# Mutating a minibinder against a sigma-70 factor

The target, a Bacteroidaceae RNA polymerase sigma-70 factor or one domain of it: MFKTSELEELFKENYDALCMFSMHYVEGFEAAEDIVMDSFSKLYEKVSAGEKIVSPKLYLYQMTKNASIDYVRKKLNLSPIVWRVPSGCLKPRWMS

The starting binder, a 90-residue minibinder: GLTEEELRYYSNFFRAFGIEASEEAIRTLFRLAEAGDEPAFRRRMKAAIRESLDEPEEEIEAMAELITEAFYDTRDRFRPIMEERDALRQ

The target site is mostly helical, taking in the stretches from A17 to E27 and from V54 to V72, with residues near the C-terminus. Nobody has measured binding here; every structure and outcome is computed. Each variant is compared with the template, the best design so far.

## A16S + A62G

Binder A16 lies in helix 1 and A62 in helix 4. The starting design has no reliable pose, so neither has assignable contacts. What do these mutations do to affinity?

Prediction: They raise it, and the variant becomes the template. S16 rests against target M20 and F21 and makes a backbone hydrogen bond to target Y61, while G62 grazes target L58. Small side chains may let the helices approach closely, but either mutation could be responsible.

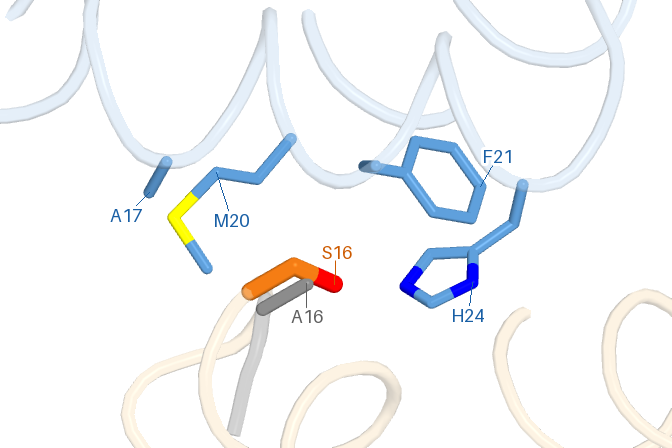
A16S near target A17, M20, F21 and H24, with the old side chain gray, the new one orange and target residues blue. Each close-up shows one of several predicted models, with close polar atoms joined by dashes; the text counts only contacts that most of the models share.

## F17Y + D73N

Binder F17, in helix 1, packs against target F21 and Y61. D73, in helix 4, contacts target Y25 and forms a salt bridge with target K65. Does this variant weaken or strengthen the association?

Prediction: It weakens it greatly, leaving no dependable pose. A hydroxyl may be unwelcome between the aromatic rings, and asparagine gives up the negative charge.

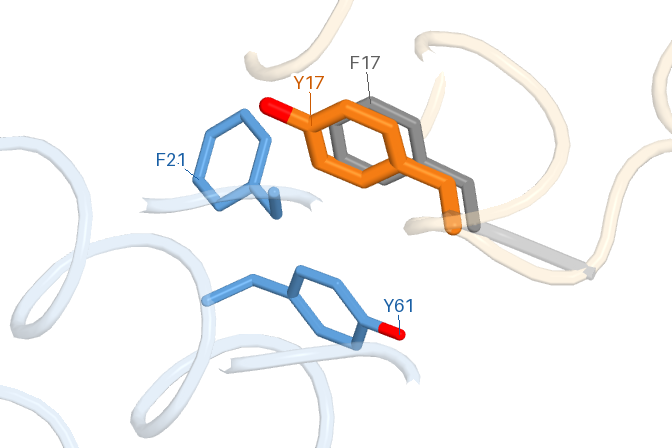
F17Y beside target F21 and Y61.

## F17V + E34D

Binder F17 again starts against target F21 and Y61, while E34, in helix 2, has no lasting target contact. Does this pair make the binder bind better?

Prediction: Yes, binding goes up, and this is the new template. V17 keeps both aromatic partners and D34 makes no steady contact. The pose shifts, costing binder D73 its salt bridge to target K65. A compact hydrophobic residue seems to suit position 17, though its effect is not isolated.

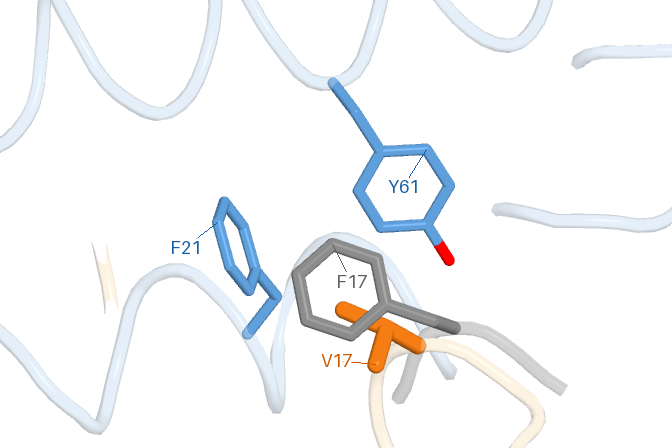
F17V beside target F21 and Y61.

## Y72R + R77I

Neither binder Y72 nor R77, both in helix 4, touches the target consistently. Do these mutations help or harm binding?

Prediction: They help, and both are carried forward. R72 stays uninvolved, but I77 meets target P92, and in the shifted pose binder E55 forms a salt bridge with target K57. Isoleucine plausibly suits the nonpolar proline ring better than arginine does.

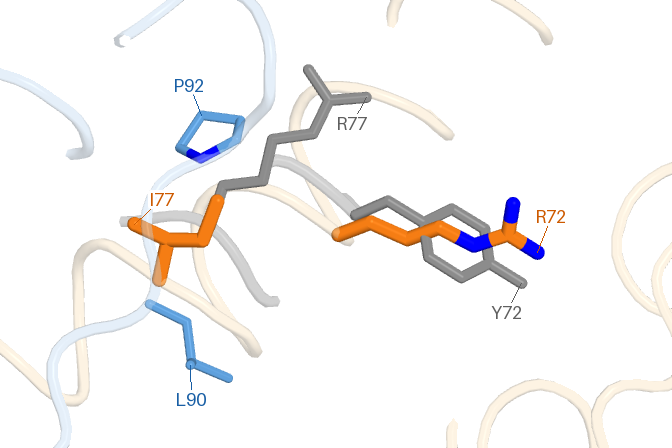
R77I and Y72R, with target L90 and P92.

## S16W + T74Y

Binder S16 sits against target M20 and F21, with its backbone bond to target Y61. T74, in helix 4, brushes target H24. Do aromatic replacements help or hurt?

Prediction: They hurt badly, so the template stays. W16 lies on target D16, A17 and M20, and Y74 still only brushes target H24. Binder Y9, Y10 and F13 gain contacts, but V17 leaves its aromatic partners. The bulky indole probably pushes helix 1 out of place.

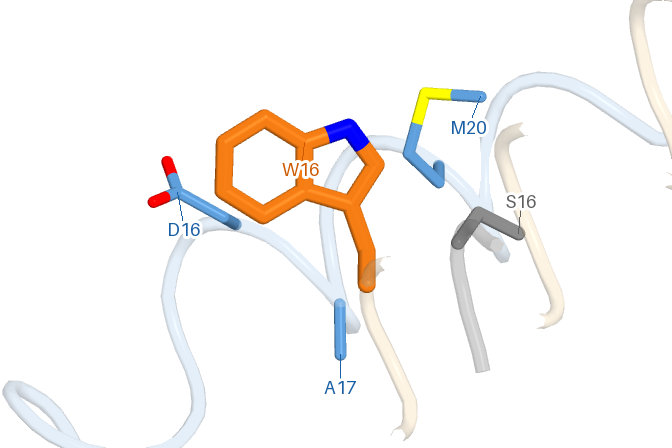
S16W with target D16, A17 and M20.

## S16M + F78P

Binder S16 has the same starting contacts, and F78, in helix 4, nestles against target Y25, V72 and W94. How does this variant bind compared with the template?

Prediction: Far more weakly. M16 moves onto target D16, A17 and M20, V17 again loses its partners, and P78 has no steady contact. Crowding at 16 is a likely cause, as is replacing a well-packed ring with helix-disrupting proline.

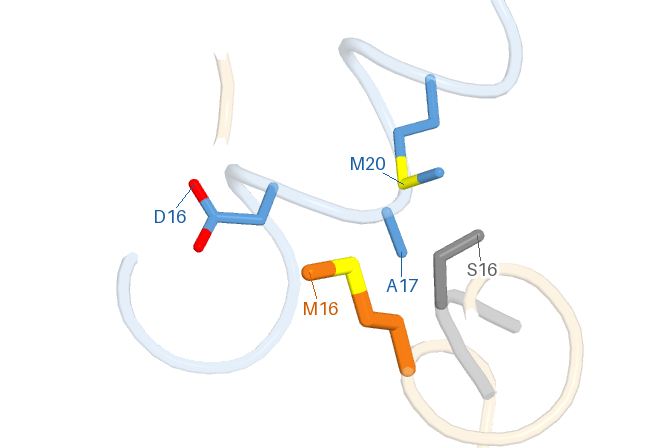
S16M with target D16, A17 and M20.

## F13M + E59Q

Binder F13, in helix 1, leans on target H24. E59, in helix 4, touches and hydrogen-bonds to target S55. What happens to affinity?

Prediction: It falls sharply. M13 and Q59 keep their neighbours, but the hydrogen bond disappears. As the pose shifts, binder D73 regains target K65 while E55 loses target K57. The serine may prefer a carboxylate, a stronger acceptor than an amide.

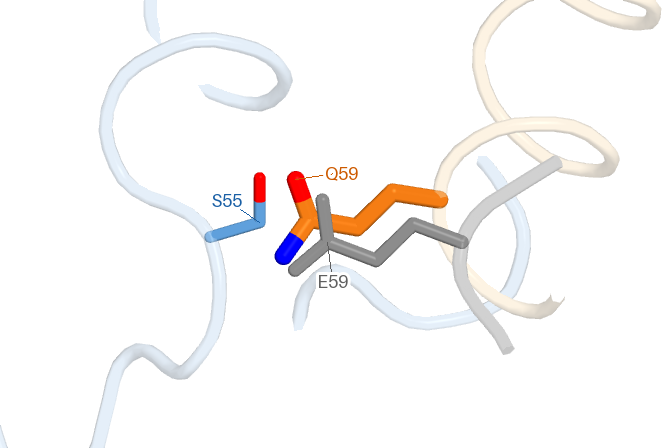
E59Q beside target S55.

## M63V + I77L

In binder helix 4, M63 contacts target L58 and I77 contacts target P92. Do these swaps weaken or strengthen the association?

Prediction: They weaken it severely, and no credible pose emerges. Both remain hydrophobic, so shape may matter: valine lacks methionine's reach, and leucine branches differently from isoleucine.

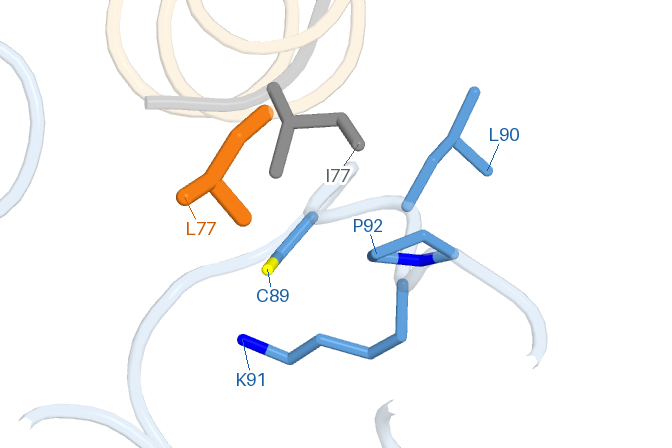
I77L with target C89, L90, K91 and P92.

## T74H + M82W + E84Y

Along binder helix 4, T74 skims target H24, M82 lies against target E27, and E84 has no stable partner. Does this variant bind better?

Prediction: No, it binds much worse, with no trustworthy pose. The added rings may crowd the interface, but no single culprit can be identified.

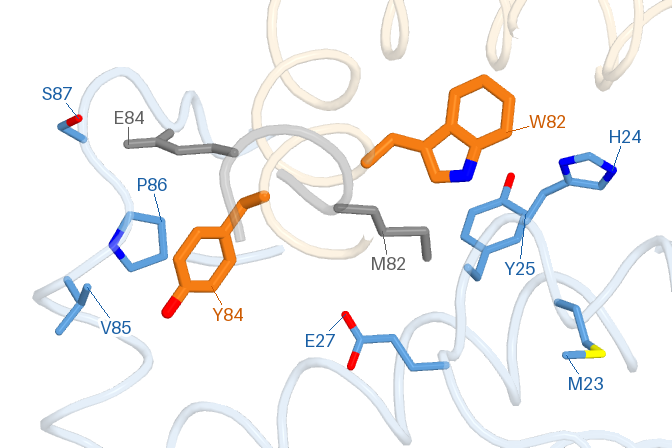
E84Y and M82W, with target M23, H24, Y25, E27 and V85 to S87.

## E59T + G62V

Binder E59 hydrogen-bonds to target S55, and G62 lightly touches target L58. Does this pair help or harm binding?

Prediction: It harms it greatly, and the pose becomes uncertain. Threonine, like glutamine earlier, removes the carboxylate, while valine may fill space that glycine leaves for the target.

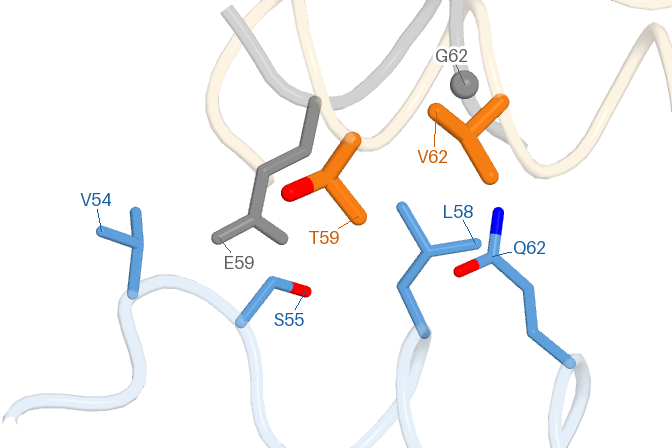
E59T and G62V, with target V54, S55, L58 and Q62.

## S16Y + I77V + E84L

Binder S16 contacts target M20, F21 and Y61, I77 meets target P92, and E84 has no steady contact. Do these mutations help or hurt?

Prediction: They hurt a great deal, with no reliable placement. Tyrosine fits the pattern of large residues faring poorly at 16, though the shorter V77 or the added L84 could contribute.

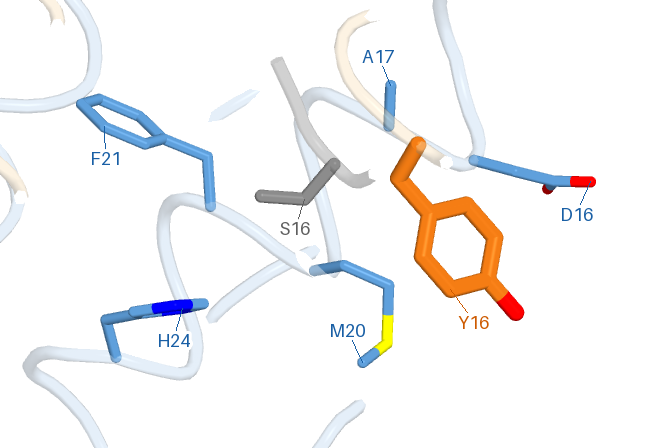
S16Y with target D16, A17, M20, F21 and H24.

## V17T + M63Q

Binder V17 sits against target F21 and Y61, and M63 against target L58. How does this variant compare with the template?

Prediction: It binds far more weakly and finds no convincing pose. Both mutations roughly preserve size while adding polarity, which probably suits these hydrophobic contacts poorly. Tyrosine also brought a hydroxyl to position 17.

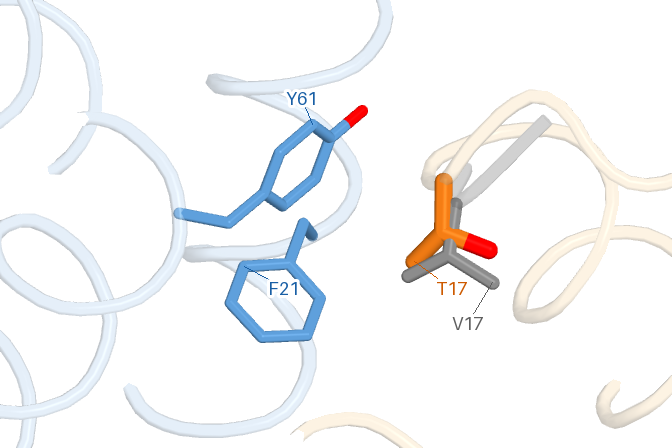
V17T beside target F21 and Y61.

## D73E + E84A + R85N

In binder helix 4, D73 packs against and hydrogen-bonds to target Y25. E84 lacks a steady partner, and R85 grazes target E27 and L76. What do these mutations do to affinity?

Prediction: They raise it, and the variant becomes the template. E73 keeps its hold on target Y25 and adds a salt bridge to target K65. A84 makes no lasting contact, N85 grazes target E27 and V82, and binder P80 now meets target C89. Glutamate's extra length may let it serve both partners, although the credit cannot be divided.

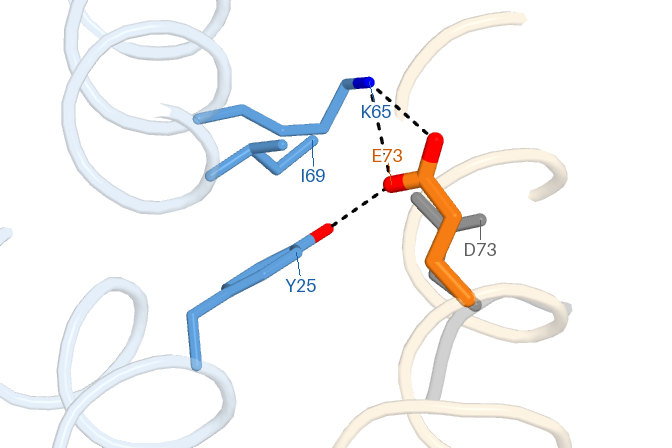
D73E with target Y25, K65 and I69.

## Y9F + R27D

Binder Y9, in helix 1, lies against target H24 and hydrogen-bonds to it. R27, in helix 2, has no consistent target contact. Does this variant weaken or strengthen the association?

Prediction: It weakens it greatly, leaving the pose unresolved. Phenylalanine lacks tyrosine's hydrogen-bonding hydroxyl, and the charge reversal at 27 might also disturb the binder itself.

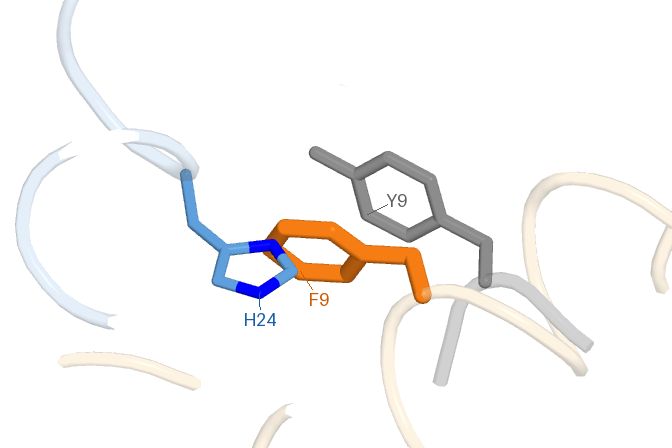
Y9F beside target H24.

## Y9F + N12L + I81Q

Binder Y9 starts bonded to target H24, which N12, also in helix 1, only brushes. I81, in helix 4, has no steady contact. Does this combination bind better?

Prediction: No, it binds much worse. F9 stays against target H24 without its hydrogen bond, binder L12 and F13 gain backbone bonds to that histidine, and Q81 remains uninvolved. The pose shifts, pulling binder E73 off target Y25. Both Y9F variants suggest that the hydroxyl matters, though neither isolates it.

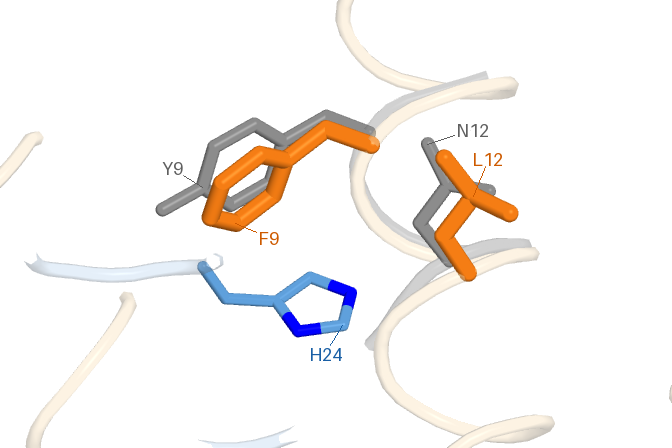
Y9F and N12L beside target H24.

## T74V + D76P

In binder helix 4, T74 lightly touches target H24 and D76 lightly touches target C89. Do these mutations help or harm binding?

Prediction: They harm it severely, and no dependable pose remains. Such faint contacts explain little, but proline may distort the helix carrying binder E73, I77 and F78.

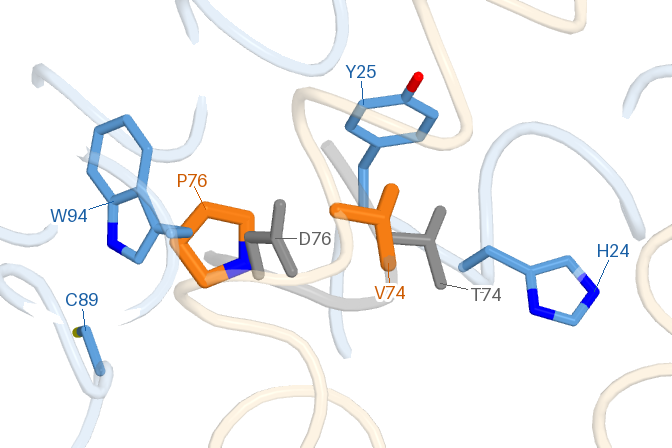
D76P and T74V, with target H24, Y25, C89 and W94.

## What this target wants

The best design carries A16S + F17V + E34D + A62G + Y72R + D73E + R77I + E84A + R85N. It is predicted to bind far better than the start, with a confidently modelled interface.

Its sequence: GLTEEELRYYSNFFRSVGIEASEEAIRTLFRLADAGDEPAFRRRMKAAIRESLDEPEEEIEGMAELITEAFRETRDIFRPIMEANDALRQ

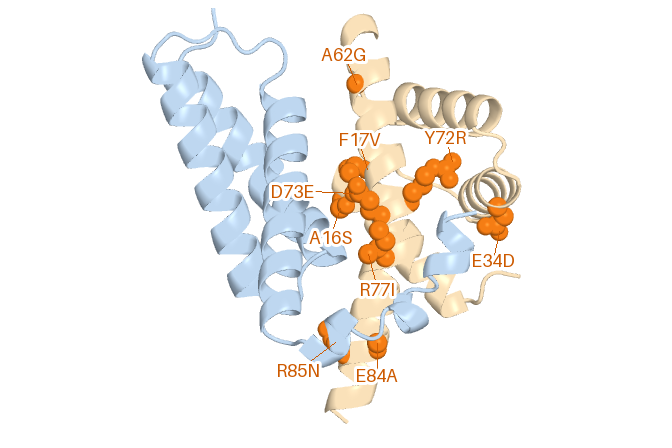
The final complex, with the target pale blue, the binder pale orange and side chains that differ from the start as orange spheres.

On binder helix 1, the predictions favor a small residue at 16 against target M20 and F21, and a compact hydrophobic one at 17 against target F21 and Y61. Binder Y9 and F13 engage target H24, the tyrosine adding a hydrogen bond.

On helix 4, they favor glycine at 62 and nonpolar packing: binder M63 and L66 on target L58, A70 on target F21, I77 now on target W94, F78 on target Y25, I69 and V72, and M82 on target Y25 to E27.

Charged side chains complete the modelled interface. Binder E55 pairs with target K57, E59 with target S55, E69 with target K65, and E73 with target K65 and Y25. Binder R89 bridges to target E27, though nearby binder D86 may repel that glutamate.

The predictions argue against bulk at binder 16 or 62, hydroxyls at 17, shorter or polar residues at 63, proline at 76 or 78, and losing the Y9 hydroxyl or the acids at 59 and 73. Because every variant combines mutations, each of these preferences remains an inference.